The target is the transcriptional regulator MraZ from Litoribacter.

Target sequence: MANFLSTFECKLDAKGRLVLPAKFKAALPEVQGGELILNLDKSGCVEIHVANDYQRRIGAKISNLDEFDPKAKALRRVLMARVSEVELDSAGRMLVPKNVLVHAGIDREAVLVGVGRYIEMWSPERFKESQNSLSEEEEAELIAKYLSQ

Starting antibody Fv, with heavy (HC) and light (LC) chains each numbered sequentially: VH: DVQLQESGPSLVKPSQTLSLTCSVTGDSVAFGQWSWIRKFPGNRLEYMGYVFGEELTIYNPSLKSRISITRDTSKNQYYLDLNSVTTEDTATYYCANLFSYYWGQGTLVTVSA VL: DIVLTQSPATLSVTPGNSVSLSCRASQSVNSFLHWYQQKSHESPRLLIKAASDRASGIPSRFSGSGSGTDFTLSINSVETEDFGMYFCQQQGSAPYTFGGGTKLEIK

Modelled complex:
Amino acid sequence: MANFLSTFECKLDAKGRLVLPAKFKAALPEVQGGELILNLDKSGCVEIHVANDYQRRIGAKISNLDEFDPKAKALRRVLMARVSEVELDSAGRMLVPKNVLVHAGIDREAVLVGVGRYIEMWSPERFKESQNSLSEEEEAELIAKYLSQ
Amino acid sequence: DVQLQESGPSLVKPSQTLSLTCSVTGDSVAFGQWSWIRKFPGNRLEYMGYVFGEELTIYNPSLKSRISITRDTSKNQYYLDLNSVTTEDTATYYCANLFSYYWGQGTLVTVSA
Amino acid sequence: DIVLTQSPATLSVTPGNSVSLSCRASQSVNSFLHWYQQKSHESPRLLIKAASDRASGIPSRFSGSGSGTDFTLSINSVETEDFGMYFCQQQGSAPYTFGGGTKLEIK
Repeated sequence: MANFLSTFECKLDAKGRLVLPAKFKAALPEVQGGELILNLDKSGCVEIHVANDYQRRIGAKISNLDEFDPKAKALRRVLMARVSEVELDSAGRMLVPKNVLVHAGIDREAVLVGVGRYIEMWSPERFKESQNSLSEEEEAELIAKYLSQ
Repeated sequence: DVQLQESGPSLVKPSQTLSLTCSVTGDSVAFGQWSWIRKFPGNRLEYMGYVFGEELTIYNPSLKSRISITRDTSKNQYYLDLNSVTTEDTATYYCANLFSYYWGQGTLVTVSA
Repeated sequence: DIVLTQSPATLSVTPGNSVSLSCRASQSVNSFLHWYQQKSHESPRLLIKAASDRASGIPSRFSGSGSGTDFTLSINSVETEDFGMYFCQQQGSAPYTFGGGTKLEIK
């Protein structure tokens, strides 16, 4: 089970390819074929998941939506439209689809943040703003609420 | 130290193609998103579109059949072509990078017989 | 496309007073909204990026707030140099869009 930690600044080449940081590549399961899932998050970042882990945890839930309920069908469509598959090449690069770059507002640089089970990919400006989204007081309150010491 | 400068004709006849060049110094047009924006009489700004990398363009849907934005990395320039212009296309045209917030000075283009 | 509605279209103000300018988005742009000032015969000048982050060199009397769909630019103690056009611009979803503008003029 992958455990992604640390934050890396990455650059895209002119073709939109990004080298996955070595620490993240080393955290991939050995039997994983390098296949990754990109999910467009409403916060304006992109989530990068190990494909098999995504299918087991999230894909199964989507597959269990009631296929005869119009609202559930609409939800499945909305969620699946946000998902893309990519593969790492032999150099550890992935070609980031253009719609993914557009969604994240990525120009030529990205920040990749390991958040345990998956990686978040941000534009540098959006990442900076995400770090300022909580006041010191709000952060302390949420730590007390969720991380009971 | 990033500069953008528009160049091209100040007068274009109806039905012709408006062609503008943005010359960039201090940055490379090979990377990132490079935009065109225009300002109409009456101070309304309209985002026209951008070119991003080799193959991606995003255009304002109201212009999509008439607009083309391209680049030449060897000259470090990018271009606007707007086909079949009318007097309603009279505006000040800006090139800009909306990620570094650099704008050209703008160039007024008048469409008139 | 995301429509940005600015109000009011015109604000008349006596220097020294404070004003607030509104920008409302037709759908959420998170915090990815920018404020520009444009004076006659000049290029737009960035004031506030990402809803609330004041750009370098911008006086502290300018401030921005909001997220999602409702955004405000505040100018405390308006100075004569502040008169001109103000635009919001969203950069959360391509194609990017501008608001219709608010003209700030002397009363």

Every structure and binding effect described here is computed rather than measured.

The first step is HC F99R/LC N30R. HC F99 rests against target G105 and D107, and LC N30 hydrogen-bonds to the backbone of target K42. Predicted affinity falls sharply, so the starting design remains the reference. No reliable binding mode emerges, leaving no contacts to show which arginine is at fault.

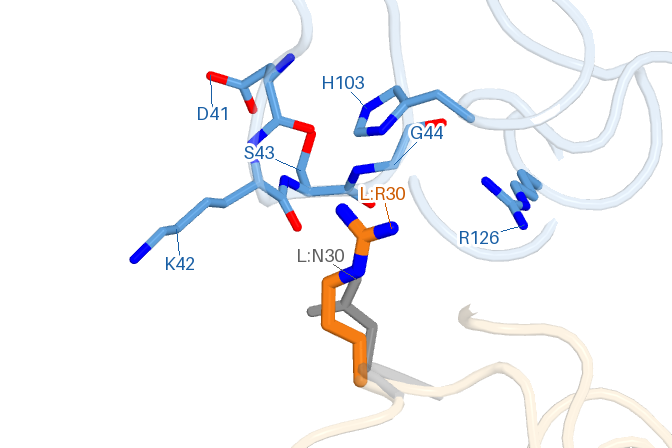
LC N30R overlaid on the earlier pose near target K42, S43 and R126, with the old side chain gray, the new one orange and target residues blue. Here and below, any dashes link polar atoms that lie close in one sampled model; the description keeps to bonds found in a majority of the models.

Step 2 is HC F52W/LC A50N, where the phenylalanine touches target L101 and the alanine target E129. The pair is expected to enhance affinity and becomes the reference. HC W52 keeps L101, reaches target L12, K15 and G16, and hydrogen-bonds to the D107 backbone, while LC N50 stays against E129. HC Q33 gains a hydrogen bond to the target I106 backbone, and HC L56 and I58 meet target V102. The indole's larger surface and NH donor plausibly suit this site, though neither swap is tested alone.

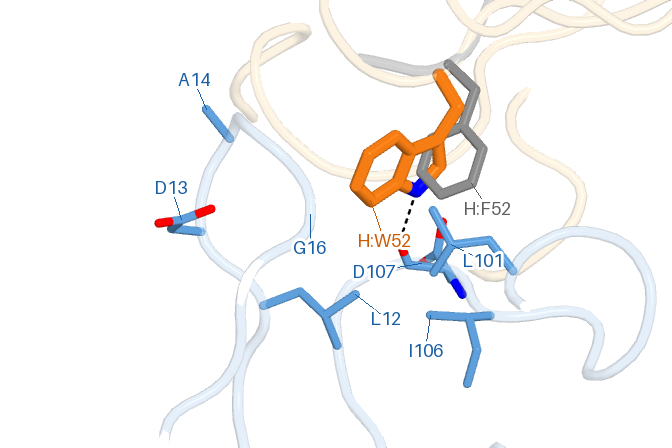
HC F52W among target L12, G16, L101 and D107.

Step 3 tries HC L56F/LC S31M. The leucine lies against target K98, L101 and V102, and the serine grazes target E129. Computed binding goes down steeply. LC M31 contacts E129 more fully, but HC F56 loses L101 and HC Q33 loses its bond to target I106. A rigid ring may fit this helix less well than leucine, although the methionine could also contribute.

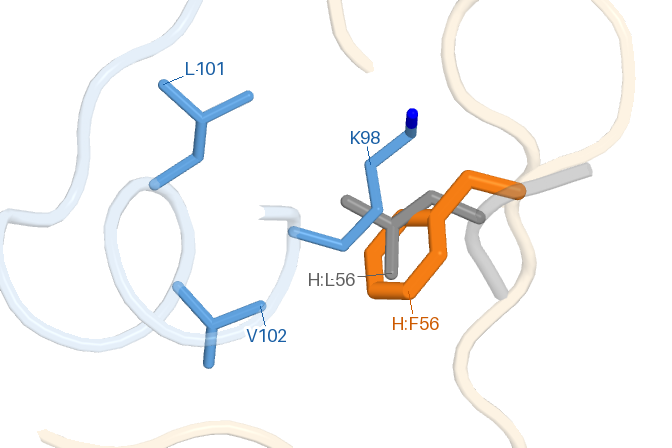
HC L56F beside target K98, L101 and V102.

In step 4, HC W52F/LC N30R replaces the tryptophan spanning target L12, K15, G16, L101 and D107, and the asparagine bonded to the target backbone at K42 and S43. This is predicted to be severely damaging, and the complex cannot be modelled with confidence. Phenylalanine supports a defined interface in the starting design, so suspicion falls on LC N30R, shared with step 1.

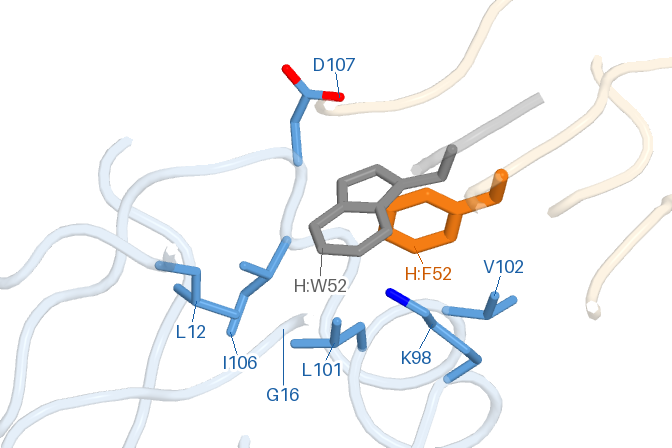
HC W52F with target L12, G16, L101 and D107.

Step 5, HC Y50S/LC A94D, alters two residues that only brush target V102. Predicted affinity falls. HC S50 has no lasting contact, and LC D94 presses against V102. Some contacts form elsewhere, but HC W52 loses target K15 and HC L56 loses V102. A carboxylate beside valine may be costly, as may removing a ring that could support its neighbours.

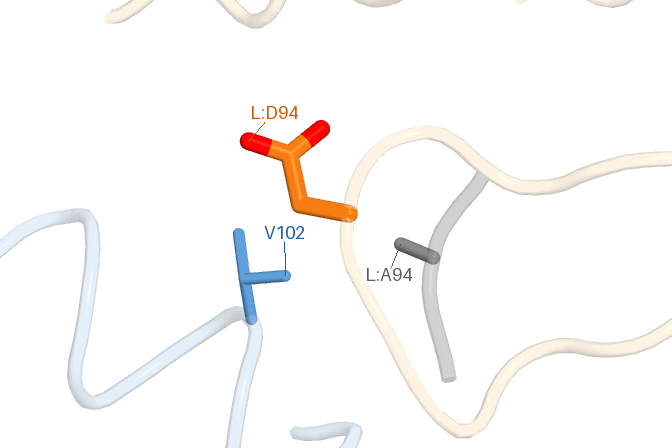
LC A94D next to target V102.

Step 6 is HC Y50I/W52P, changing the tyrosine at the edge of target V102 and the tryptophan between target L12 and L101. The swaps are expected to reduce affinity. HC I50 makes no stable contact, HC P52 reaches only target K98, and HC L56 loses K98 and V102. Proline offers neither the indole's surface nor its hydrogen bond, which probably explains part of the loss.

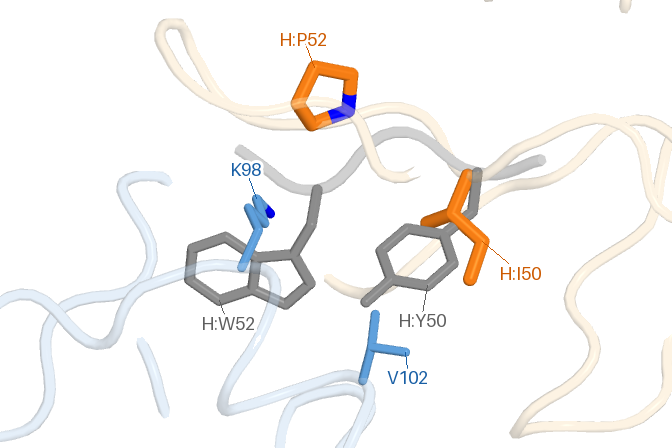
HC Y50I/W52P near target K98 and V102, with the old binder overlaid on the new pose.

Step 7 brings LC S31T/G92W. The serine skims target E129, and the glycine's backbone hydrogen-bonds to target R126. Computed binding goes up, and both swaps join the reference. LC T31 hydrogen-bonds to E129, while LC W92 keeps the backbone bond and lies against target G44 and R126. LC F32 gains contact with target E125. These additions apparently outweigh the loss of the HC Y101 hydrogen bond and LC K49 salt bridge to E125, and of the LC N30 bond to target S43. Aromatic rings pair well with arginine, but the credit cannot be divided between the swaps.

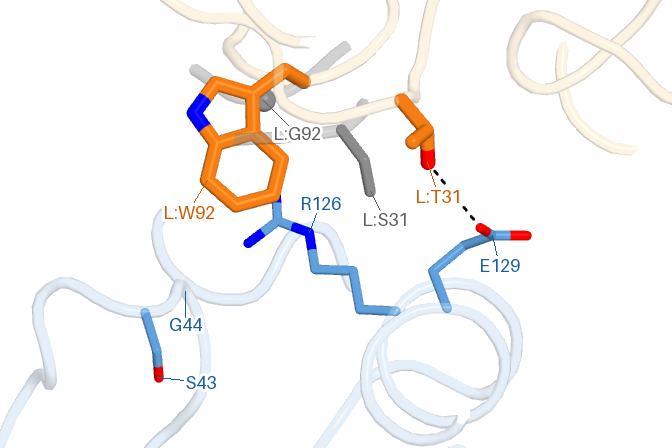
LC S31T/G92W with target S43, G44, R126 and E129.

Step 8 tests HC Y50I/I58V at target V102, which the tyrosine touches lightly and HC I58 more firmly. Predicted affinity falls. HC I50 has no persistent partner, and the shorter HC V58 scarcely reaches V102. Thinner hydrophobic cover of that valine is a likely cause.

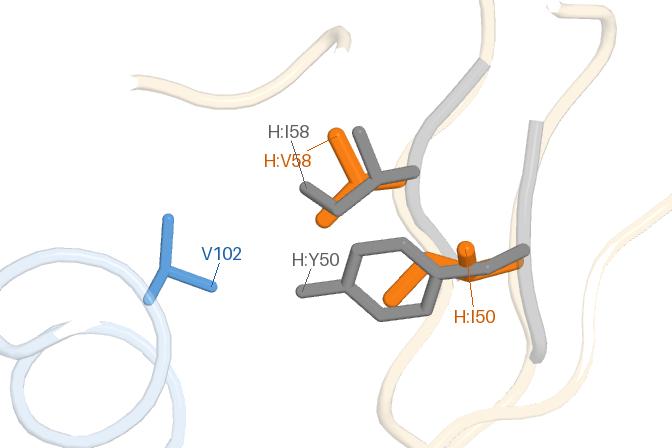
HC Y50I/I58V around target V102.

Step 9 is HC F31D/LC T31G. The phenylalanine contacts target D13, A14 and R108, and the threonine hydrogen-bonds to target E129. The pair is predicted to be tolerated but brings no clear gain, so the reference stands. HC D31 retains only R108, backbone hydrogen bond included, and LC G31 gives up the E129 bond. New contacts from HC E54 to target A14 and K15 may compensate, as may placing an acid near R108.

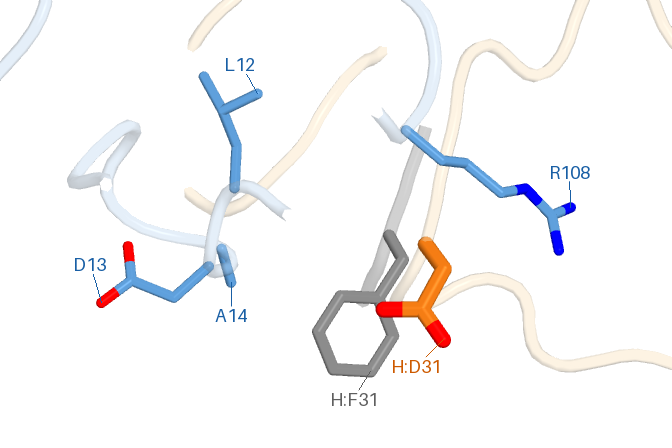
HC F31D beside target L12, D13, A14 and R108.

In step 10, HC N97E/F99N changes an asparagine on the fringe of target R108 and the ring resting on target D107. Computed binding goes down markedly, and no dependable pose is found. An added acid might be repelled by D107, but there are no contacts to confirm that.

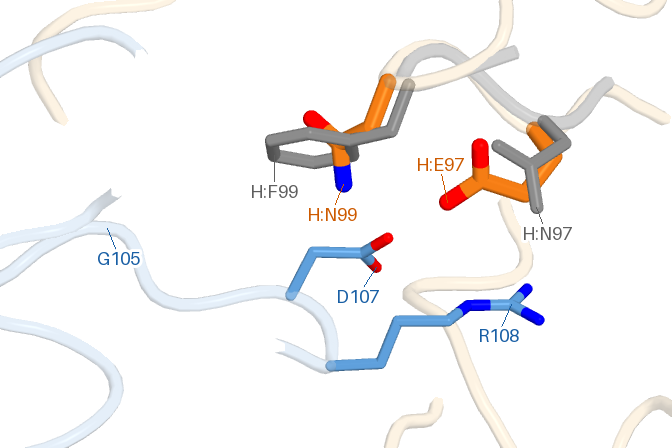
HC N97E/F99N overlaid on the earlier pose near target G105, D107 and R108.

Step 11, HC W52Y/F99R, replaces two partners of target D107, with the tryptophan also covering target L12, K15, G16 and L101. It is expected to reduce affinity greatly, and the binder's placement becomes uncertain. HC F99R again accompanies a lost pose, suggesting that arginine fits poorly despite the nearby acid. Tyrosine may also be an inadequate substitute for the indole.

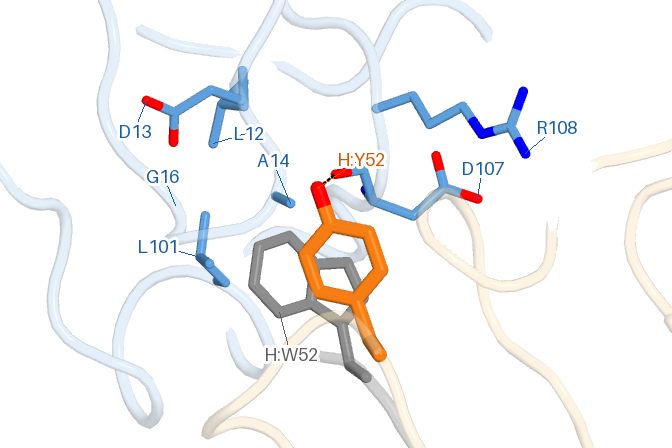
HC W52Y among target L12, G16, L101 and D107.

Step 12 combines HC F99S/LC D53N. The ring sits on target D107, and the aspartate lies near the similarly charged target E129. Predicted affinity is essentially unchanged, and the reference is kept. HC S99 hydrogen-bonds to D107 and LC N53 removes the like-charge pairing, while HC Q33 loses its bond to target I106. Gains and losses may cancel, and a ring at HC 99 seems dispensable in this combination.

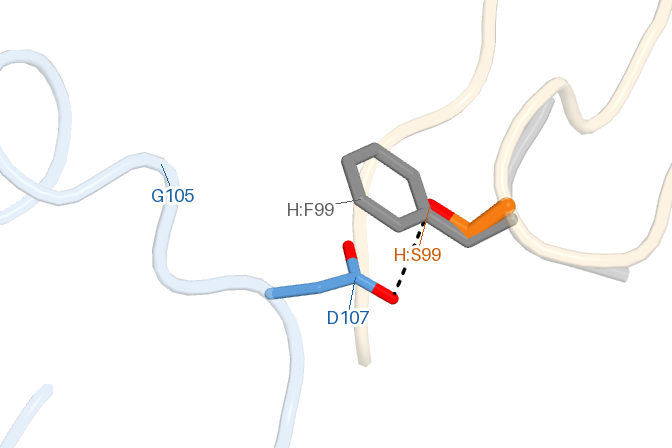
HC F99S with target G105 and D107.

Step 13 is HC W34F/LC F32L. The tryptophan has marginal contact with target R108, while the phenylalanine lies across target E125, R126 and E129. The result is predicted to be highly damaging. LC L32 loses E129, HC F34 remains marginal, and HC F31 loses target D13. These modest changes hardly explain so large a drop; HC W34 may also help hold its own loop in shape.

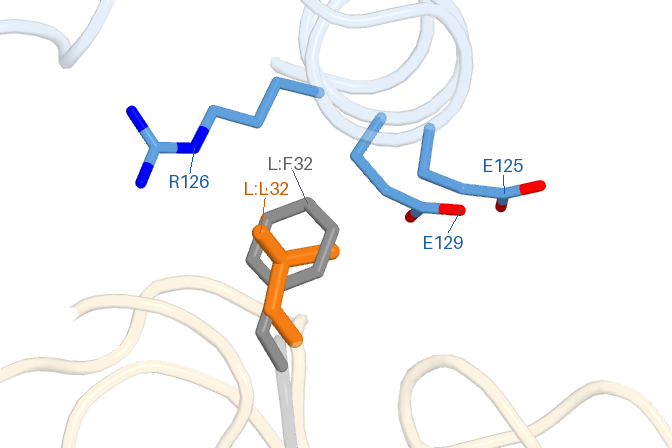
LC F32L against target E125, R126 and E129.

Step 14 applies HC F31W/LC W92D to the rings covering target D13, A14 and R108, and target G44 and R126, respectively. Predicted affinity falls far below the reference, with no trustworthy structure to inspect. Aspartate may not replace the broad surface of LC W92 even beside an arginine, and tryptophan may be too bulky at HC 31.

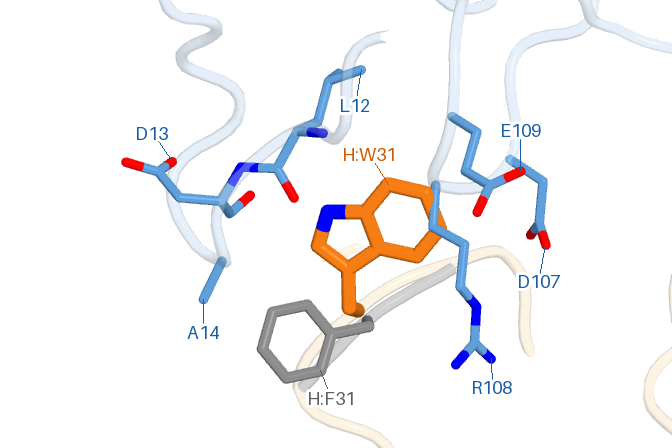
HC F31W overlaid on the earlier pose near target D13, A14 and R108.

In step 15, HC G32L/L56K changes a glycine just within reach of target D107 and R108, and the leucine on target K98, L101 and V102. Computed binding goes down sharply. The binder adopts a different pose, with HC L32 at target Q55 and E85, and HC K56 at target E87. Crowding at the former glycine or repulsion from target K98 could disfavor the original site.

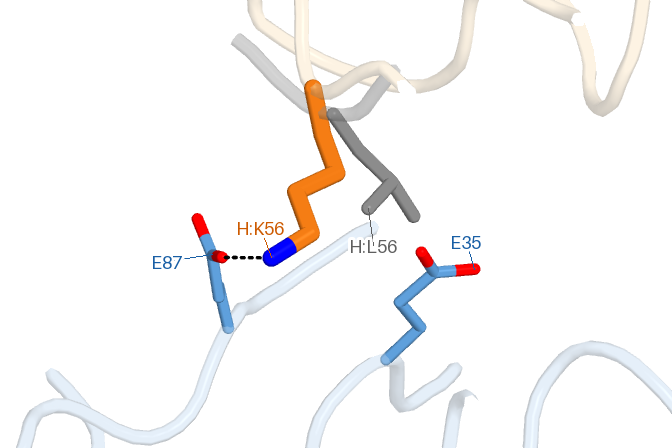
HC L56K near target E35 and E87, with the old binder overlaid on the new pose.

Step 16 is HC W34D/L56M, replacing the tryptophan that brushes target R108 and the leucine along target K98, L101 and V102. This is expected to reduce affinity substantially. No well-defined complex results, so the cause is uncertain, though a charge in place of a normally buried aromatic could disturb the HC fold.

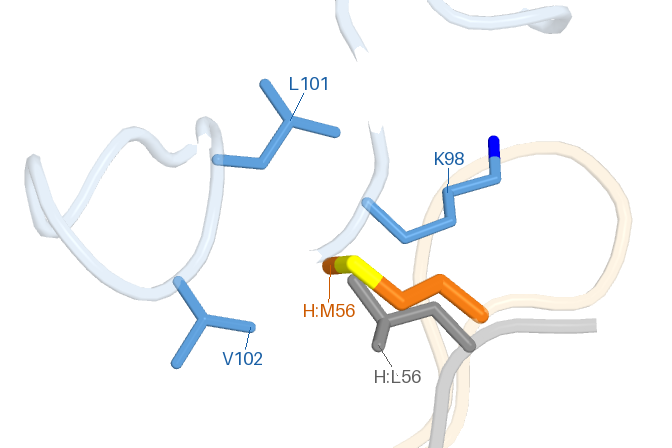
HC L56M overlaid on the earlier pose beside target K98, L101 and V102.

Step 17 tries HC F31W/I58F. The phenylalanine meets target D13, A14 and R108, and the isoleucine meets target V102. Predicted affinity falls steeply, and the binder cannot be placed reliably. Both swaps add bulk, and the recurrence of HC F31W from step 14 suggests a size limit there without proving one.

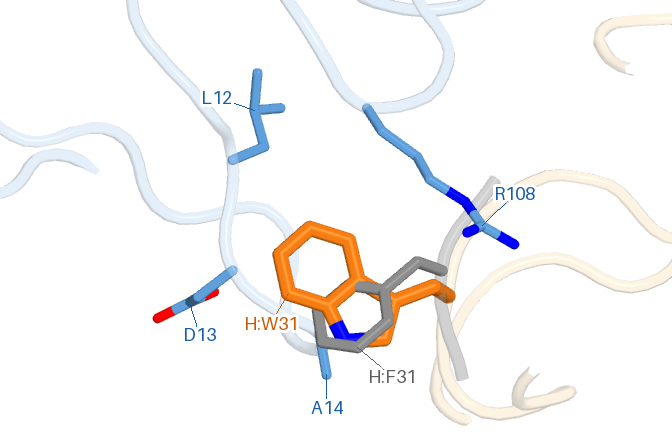
HC F31W with target L12, D13, A14 and R108.

The best design overall is the reference from step 7, carrying HC F52W and LC A50N/S31T/G92W. Its predicted binding is far better than that of the start. Its interface is modelled with confidence, and there LC N50 hydrogen-bonds to target E125.

Final sequence: VH: DVQLQESGPSLVKPSQTLSLTCSVTGDSVAFGQWSWIRKFPGNRLEYMGYVWGEELTIYNPSLKSRISITRDTSKNQYYLDLNSVTTEDTATYYCANLFSYYWGQGTLVTVSA VL: DIVLTQSPATLSVTPGNSVSLSCRASQSVNTFLHWYQQKSHESPRLLIKNASDRASGIPSRFSGSGSGTDFTLSINSVETEDFGMYFCQQQWSAPYTFGGGTKLEIK

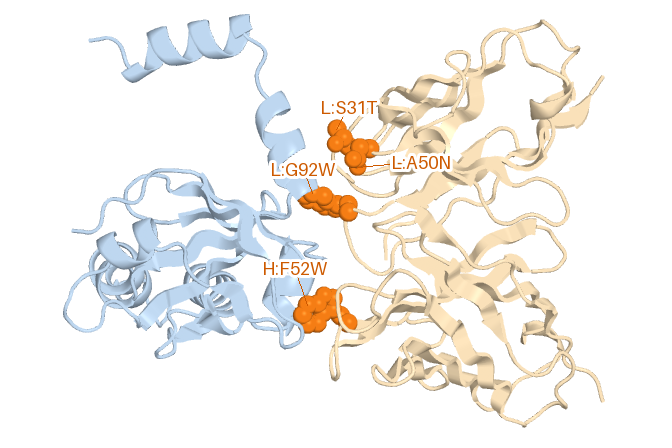
The whole final complex, with the target pale blue, the binder pale orange and side chains that differ from the start as orange spheres.

For this target, the predictions favor a large aromatic on each chain, each gained alongside a second swap. Tryptophan at HC 52 bridges the target's L12–G16 loop and L101 while bonding to the D107 backbone. Tryptophan at LC 92 covers target G44 and R126, with LC F32 along the E125–E129 helix. The target's K98–V102 helix appears to prefer aliphatic HC L56 and I58, with HC Y50 retained nearby. Target R108 is held by a salt bridge from HC D27 and by HC F31, while HC Q33 bonds to target I106 and D107. Small neutral polar residues at LC 31 and 50 suit target E129 and E125.

There is some latitude, since HC F31D/LC T31G and HC F99S/LC D53N are predicted to be tolerated. With the caution that all swaps come in pairs, the predictions argue against arginine at HC 99 or LC 30, tryptophan at HC 31, bulk at HC 32, aspartate at LC 92 or 94, and replacing HC W34, Y50, W52, L56, I58 or LC F32.